Designing a minibinder against a DUF2917 domain protein

The surface covered by this binder comprised an N-terminal helix and neighbouring beta strands of a DUF2917 domain-containing protein from Deferribacterales. The helix offered mostly hydrophobic side chains, and the strands offered backbone hydrogen bonds.

Target sequence, possibly one domain of the protein: MAELYSVIMNALKECAMKGKSLRMSLGKNKLVSLNGIKKASLICEKGKLWITGTKEGDIVVKSGETVSLFPLHSLVIQGGTESMFSMEIN

Starting binder, 88 residues: MSEEKEEAVLNFVRRIAEFVDELEIPVDSGAKSIDIDEYARGLEEILELAGEKAIRLYETVSDPETLAEELDELVEITKRIIRELPSQ

This is the structural model for those sequences.
Amino acid sequence: MAELYSVIMNALKECAMKGKSLRMSLGKNKLVSLNGIKKASLICEKGKLWITGTKEGDIVVKSGETVSLFPLHSLVIQGGTESMFSMEIN
Amino acid sequence: MSEEKEEAVLNFVRRIAEFVDELEIPVDSGAKSIDIDEYARGLEEILELAGEKAIRLYETVSDPETLAEELDELVEITKRIIRELPSQ
């Protein structure tokens, strides 16, 4: 009983840690605002992304490209076409 | 202690873990705003509560087939709550 409890709860806790690893899909011209990020690594898996809110200004990220992001406040990501990205935060 | 009951609970954990691992957040309309710390904290809370409920079912439901049915329902409820989290 106690052993099974620990196995279950530890496995679910490890799943919860994935909340700092995001995978998102954006329809054409749809956008997401992400708050609470100091640093992230983003890979564009499909399509094209227009990213704003960083110190470097506007950034375009094409499929297959990876960028490091240092948001000033909110990070805003817009799909230029139907797009997909993965992000690791911290 | 039934091996069948234990397997049902482990299967519950596996199904939840696979769902979270495959999770993709769609943005289909207008704009969406997500606070990353709140999202991560919300997911942790949902999974903790789901796990605690699964354990109570294991402790209180004697019949393995009935337990598996209850856990199937819990999986679907949990998935729905997780999908709604980015909209909170």
């Amino acid at each position: 009983m106690a052993e099974l409890y620990s196995v279950i709860m530890n496995a679910l806790k490890e799943c919860a840690m994935k909340g700092k690893s995001l995978r998102m899909s954006l329809g054409k011209n749809k956008l997401v605002s992400l708050n609470g990020i100091k640093k992230a690594s983003l890979i564009c898996e499909k399509g094209k992304l227009w990213i704003t809110g960083t110190k470097e200004g506007d950034i375009v990220v094409k499929s297959g490209e990876t960028v490091s992001l240092f948001p000033l406040h909110s990070l805003v990501i817009q799909g230029g076409t139907e797009s997909m990205f993965s992000m690791e935060i911290n | 202690m039934s091996e069948e009951k234990e397997e049902a609970v482990l299967n519950f954990v596996r199904r939840i873990a696979e769902f979270v691992d495959e999770l993709e957040i769609p943005v289909d309309s207008g704009a969406k705003s997500i606070d990353i710390d709140e999202y991560a904290r919300g997911l942790e809370e949902i999974l903790e509560l789901a796990g605690e409920k699964a354990i109570r079912l294991y402790e209180t439901v004697s019949d393995p087939e009935t337990l598996a049915e209850e856990l199937d329902e819990l999986v679907e409820i949990t998935k729905r709550i997780i999908r709604e989290l980015p909209s909170q």

All structures and binding effects here were predicted by a model, and none is an experimental finding.

The binder's first and second helices lay against the target's helix. Its first strand paired with target Arg23, Ser25 and Gly27, and its second with target Leu31, Ser33 and Asn35. Each candidate was made by mutating the running best, initially this starting binder.

The first candidate had lysine in place of Glu6, and predicted affinity was about the same. Either residue, on the binder's first helix, rested against target Leu4. That contact probably relied on the hydrocarbon stem they share more than on charge. Glu6 stayed.

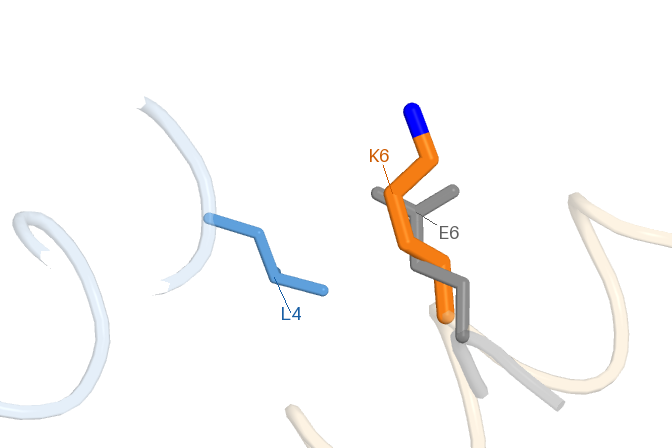
Lysine (new, orange) in place of binder Glu6 (old, gray), with target Leu4 (blue). Throughout, dashed lines are the polar contacts of just the one model drawn; a bond that most other predictions lack is treated as absent in the text.

Phenylalanine in place of Lys32 performed much like the running best in silico and was not kept. This second-strand position retained its backbone bonds to target Leu31 and Ser33. The ring also reached target Val32, without evident benefit.

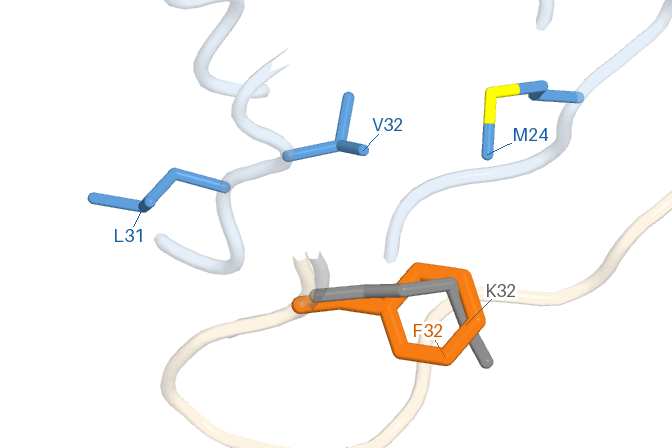
Phenylalanine in place of Lys32, with target Met24, Leu31 and Val32.

With aspartate in place of Glu24, predicted affinity was lower. From the loop before the first strand, glutamate had lain along target Arg23, Met24 and Ser25 and hydrogen-bonded to Ser25. Aspartate traded all this for a hydrogen bond to target Ser21. The charge was unchanged, so its shorter reach was the likely cause. Glu24 remained.

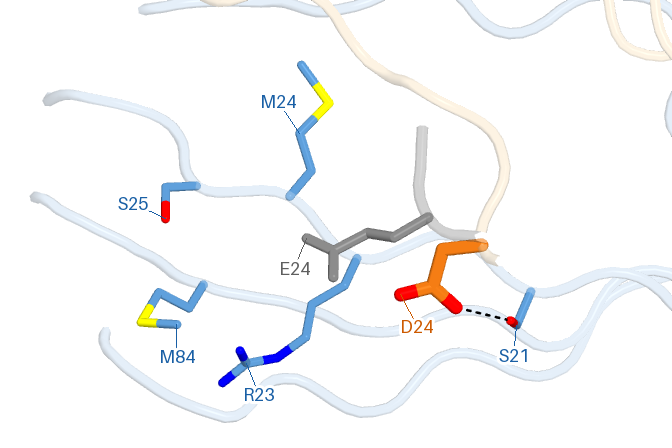
Aspartate in place of Glu24, with target Ser21, Arg23, Met24 and Ser25.

A candidate with serine in place of Ala31 and leucine in place of Lys32 outperformed the start in silico and became the running best. Loop position 31 still touched target Leu31, and position 32 kept its backbone pairing, while binder Glu59 left target Met1. These contacts did not explain the gain, and neither mutation could be credited alone.

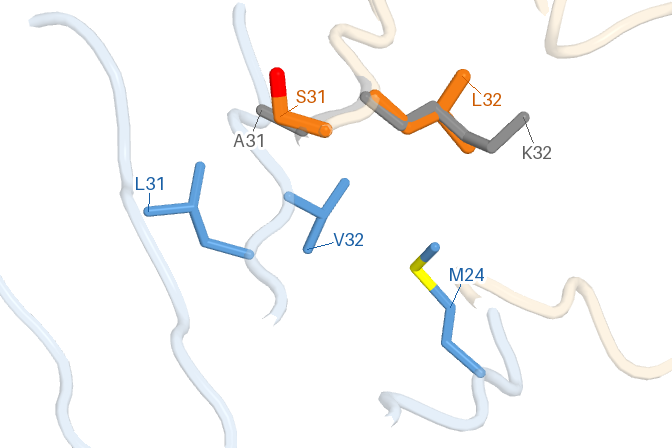
Serine in place of Ala31 and leucine in place of Lys32, with target Met24, Leu31 and Val32.

Next came proline in place of Leu32, tryptophan in place of Tyr39 and glutamine in place of Leu47, which together underperformed in silico and were dropped. Proline has no amide hydrogen to donate, and the backbone bond to target Leu31 disappeared. On the second helix, tryptophan leaned more fully on target Leu22, while glutamine kept target Cys15 but lost Ala16. Both disrupted pairing and poorer helix packing may have contributed.

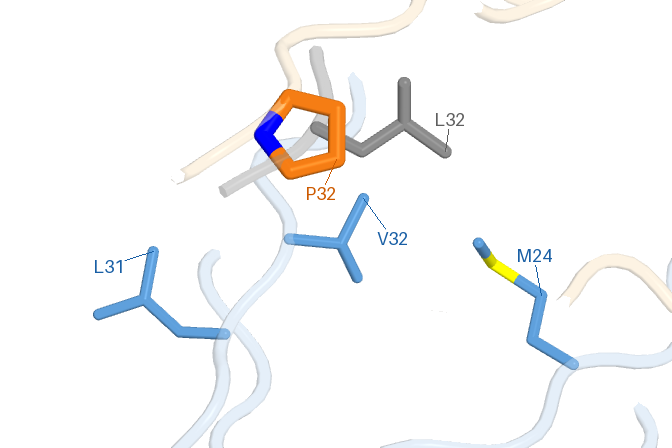
Proline in place of Leu32, with target Met24, Leu31 and Val32.

Alanine in place of Val13, phenylalanine in place of Leu23 and glutamate in place of Ile36 gave lower predicted affinity and were discarded. Position 13 still met target Ile8, and position 23 still only grazed target Arg23. Glutamate, at the start of the second helix, kept isoleucine's contacts and added a salt bridge to target Lys20. A charge beside hydrophobic target Ile37 and Ile89 may have been costly, though the mutations could not be separated.

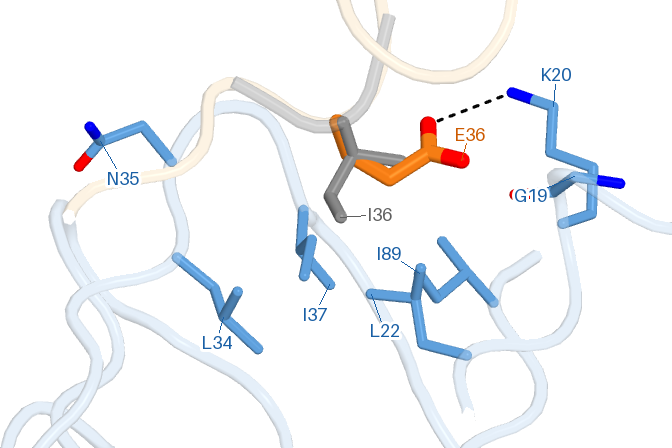
Glutamate in place of Ile36, with target Lys20, Asn35, Ile37 and Ile89.

Glutamine in place of Glu24 left predicted affinity essentially unchanged and was not adopted. It lay along the same target residues without the hydrogen bond to Ser25. Set beside aspartate, it suggested that reach mattered more here than charge or that bond.

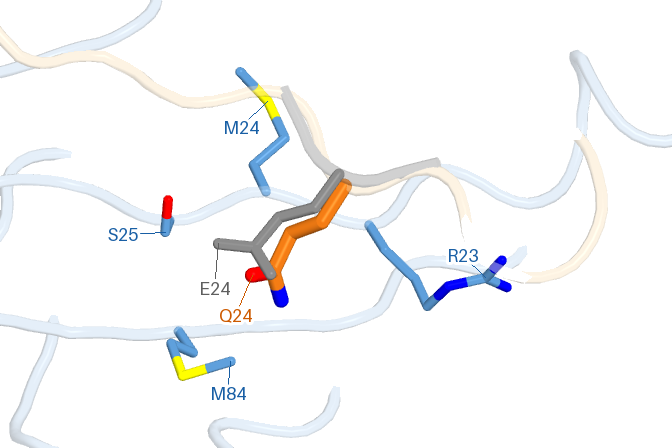
Glutamine in place of Glu24, with target Arg23, Met24 and Ser25.

Tryptophan in place of Glu24, with methionine in place of Leu43, roughly matched the running best in silico. The ring kept target Arg23 and Met24, lost Ser25, and extended to Glu45, Met84 and Phe85. Methionine touched target Ala16 as leucine had. The wider footprint brought no net gain, and neither mutation was kept.

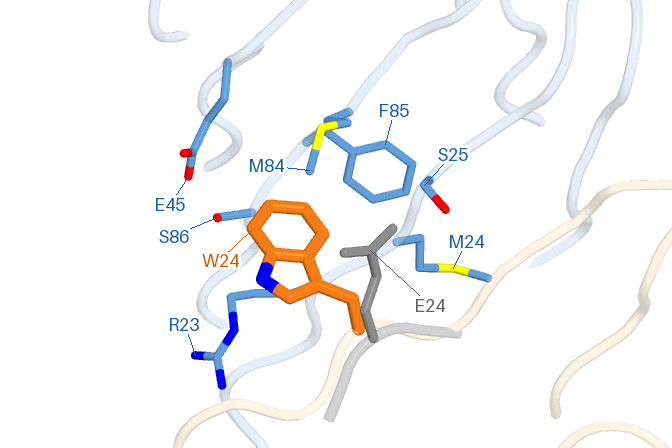
Tryptophan in place of Glu24, with target Arg23, Met24, Glu45, Met84 and Phe85.

With isoleucine in place of Ala17, predicted affinity was higher, giving a new running best. Alanine on the first helix had scarcely reached target Cys15, whereas isoleucine sat against it. Binder Val20 also gained contact with that cysteine, and binder Asp21 with target Lys18. The larger side chain probably filled a gap between the helices.

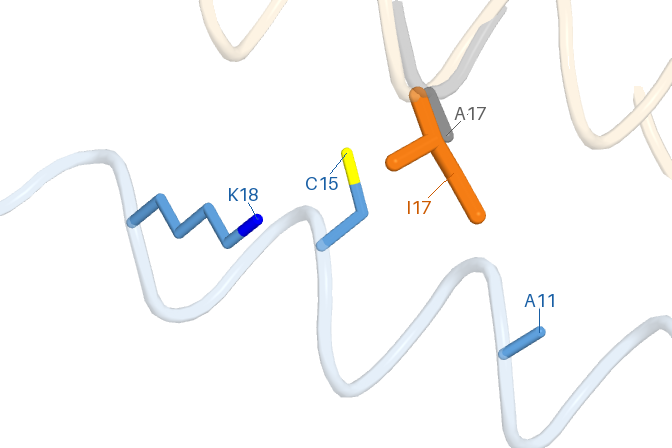
Isoleucine in place of Ala17, with target Ala11, Cys15 and Lys18.

A candidate carrying valine in place of Leu32, phenylalanine in place of Leu47 and tyrosine in place of Ile55 underperformed in silico and was set aside. Valine preserved the strand pairing. On the second helix, phenylalanine added target Leu12, and tyrosine exchanged target Met9 for Leu4. Contacts elsewhere lapsed, including binder Ile34 with target Val32, so the rings may have shifted the fit.

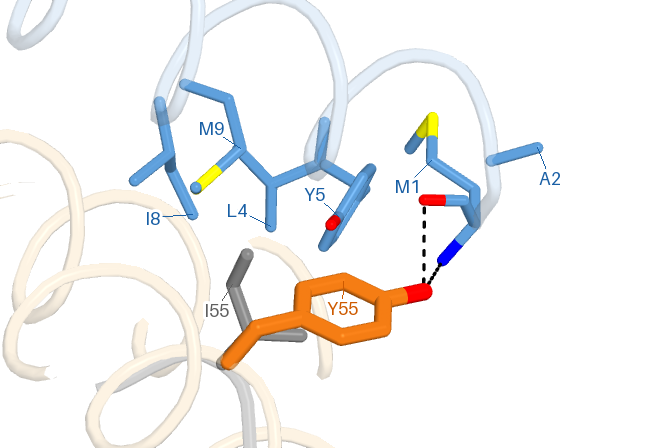
Tyrosine in place of Ile55, with target Leu4, Tyr5, Ile8 and Met9.

Threonine in place of Ser33, threonine in place of Ile36 and methionine in place of Ile55 outperformed the running best in silico, and all were carried forward. Binder Thr33 settled against target Ser33. Binder Thr36 kept target Ile37 and Ile89, traded Lys20 for Leu34, and added a side-chain hydrogen bond to the backbone of target Asn35. Flexible methionine lay against target Leu4, Tyr5 and Ile8. Threonine's methyl and hydroxyl plausibly suited the partly polar site around position 36, but no mutation was isolated.

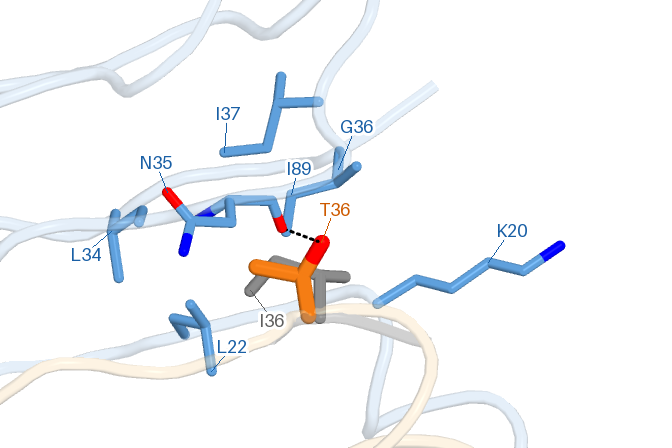
Threonine in place of Ile36, with target Leu34, Asn35, Ile37 and Ile89.

Alanine in place of Ser31 and proline in place of Thr36 lowered predicted affinity and were not retained. Alanine touched target Leu31 as serine had. Proline stayed against target Ile37 and Ile89 but lost the backbone and side-chain bonds to Asn35. That loss seemed the likelier cause, although alanine could have contributed.

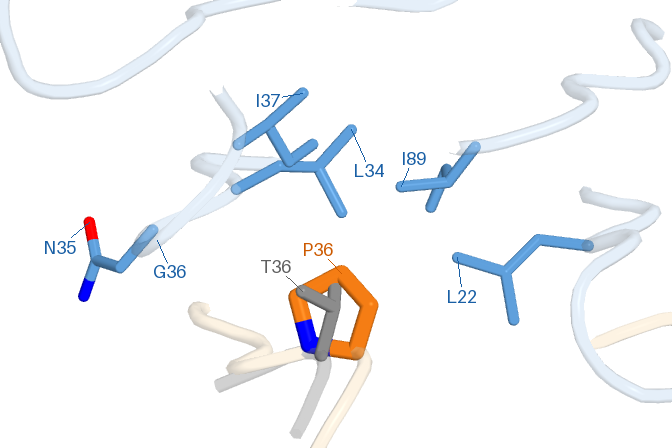
Proline in place of Thr36, with target Leu22, Asn35, Ile37 and Ile89.

With lysine in place of Glu6, phenylalanine in place of Leu23 and arginine in place of Thr36, predicted affinity was far lower, and the running best stood. Lysine, neutral alone earlier, still touched target Leu4. Position 23 lost its backbone bond to target Arg23, as did binder Asp21. Arginine reached target Lys20 but gave up Leu34 and threonine's side-chain bond to Asn35. Bulk at binder position 23, 36 or both may have been responsible.

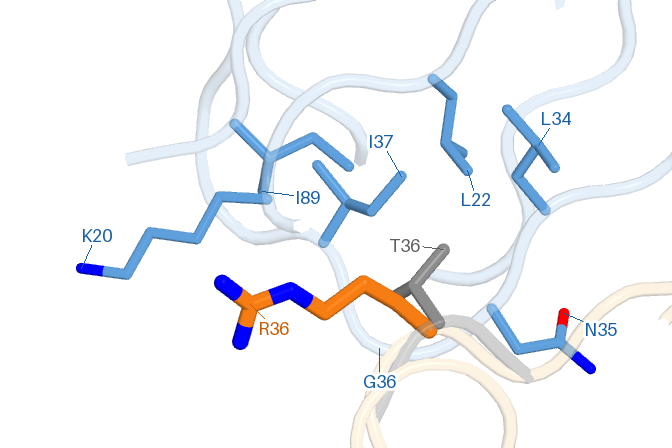
Arginine in place of Thr36, with target Lys20, Leu34, Asn35 and Ile37.

Tyrosine in place of Ile25 made little difference in silico, so isoleucine stayed. This first-strand position kept its backbone bonds to target Arg23 and Ser25 and its contact with Met24. The ring also touched target Leu22, apparently finding room but no advantage.

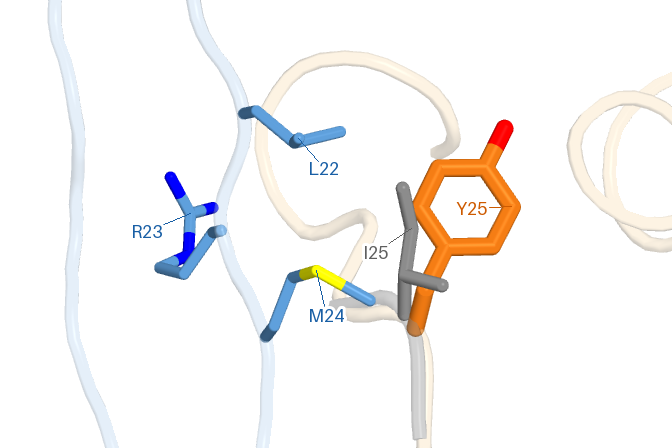
Tyrosine in place of Ile25, with target Leu22, Arg23 and Met24.

Tryptophan in place of Leu10, asparagine in place of Ile25 and phenylalanine in place of Met55 underperformed by a wide margin in silico and were rejected. Tryptophan on the first helix added target Val7. Asparagine maintained the strand pairing but set a polar amide against target Met24. Phenylalanine kept target Tyr5 while losing Leu4 and Ile8. Poorer hydrophobic packing was a plausible cause, though no single mutation could be blamed.

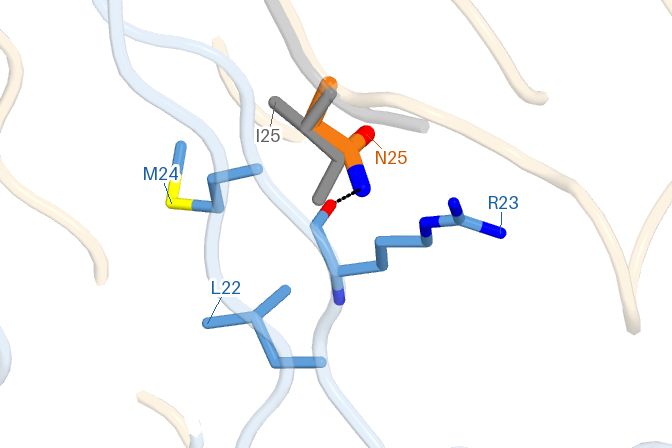
Asparagine in place of Ile25, with target Leu22, Arg23 and Met24.

Glutamate in place of Ile17 gave similar predicted affinity and was not adopted. It too rested against target Cys15, suggesting that this position needed more reach than alanine offered but could tolerate a charged tip.

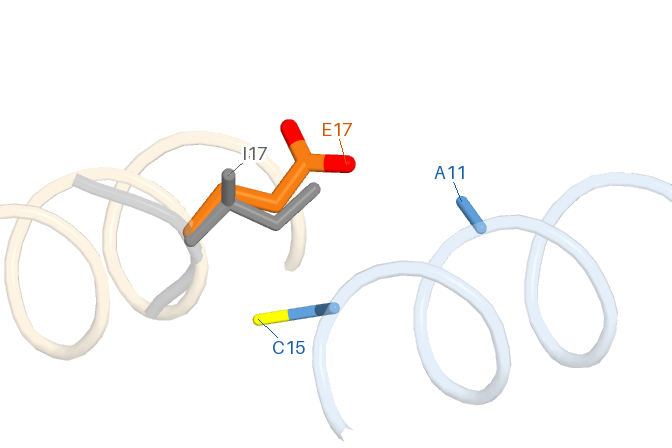
Glutamate in place of Ile17, with target Ala11 and Cys15.

The best design overall carried Ile17, Ser31, Leu32, Thr33, Thr36 and Met55. Its predicted affinity was far higher than that of the start, and its interface was modelled with confidence.

Final binder: MSEEKEEAVLNFVRRIIEFVDELEIPVDSGSLTIDTDEYARGLEEILELAGEKAMRLYETVSDPETLAEELDELVEITKRIIRELPSQ

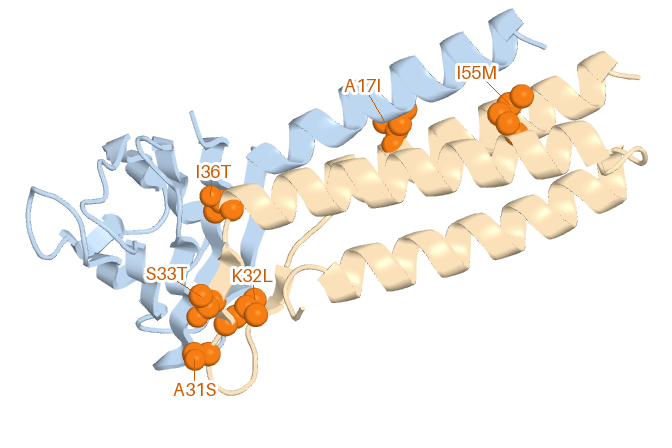
The final complex, with the target pale blue, the binder pale orange and side chains changed from the start as orange spheres.

The predictions favored a binder that paired with the target's strands through the backbone of positions 25, 27, 32, 34 and 36, and covered its helix with hydrophobic residues such as binder Val13, Ile16, Val20, Leu47 and Met55. Binder position 17 did best with enough length to meet target Cys15, and position 24 with enough to lie along target Arg23 and Met24. Position 25 accepted isoleucine or tyrosine. Serine at 31 with leucine at 32 was favored as a pair, and threonines at 33 and 36 with methionine at 55 as a group. The predictions argued against aspartate at 24 and, less certainly because these came with other mutations, against proline at 32 or 36, charge at 36, asparagine at 25, glutamine at 47 and aromatic rings at 23, 47 or 55.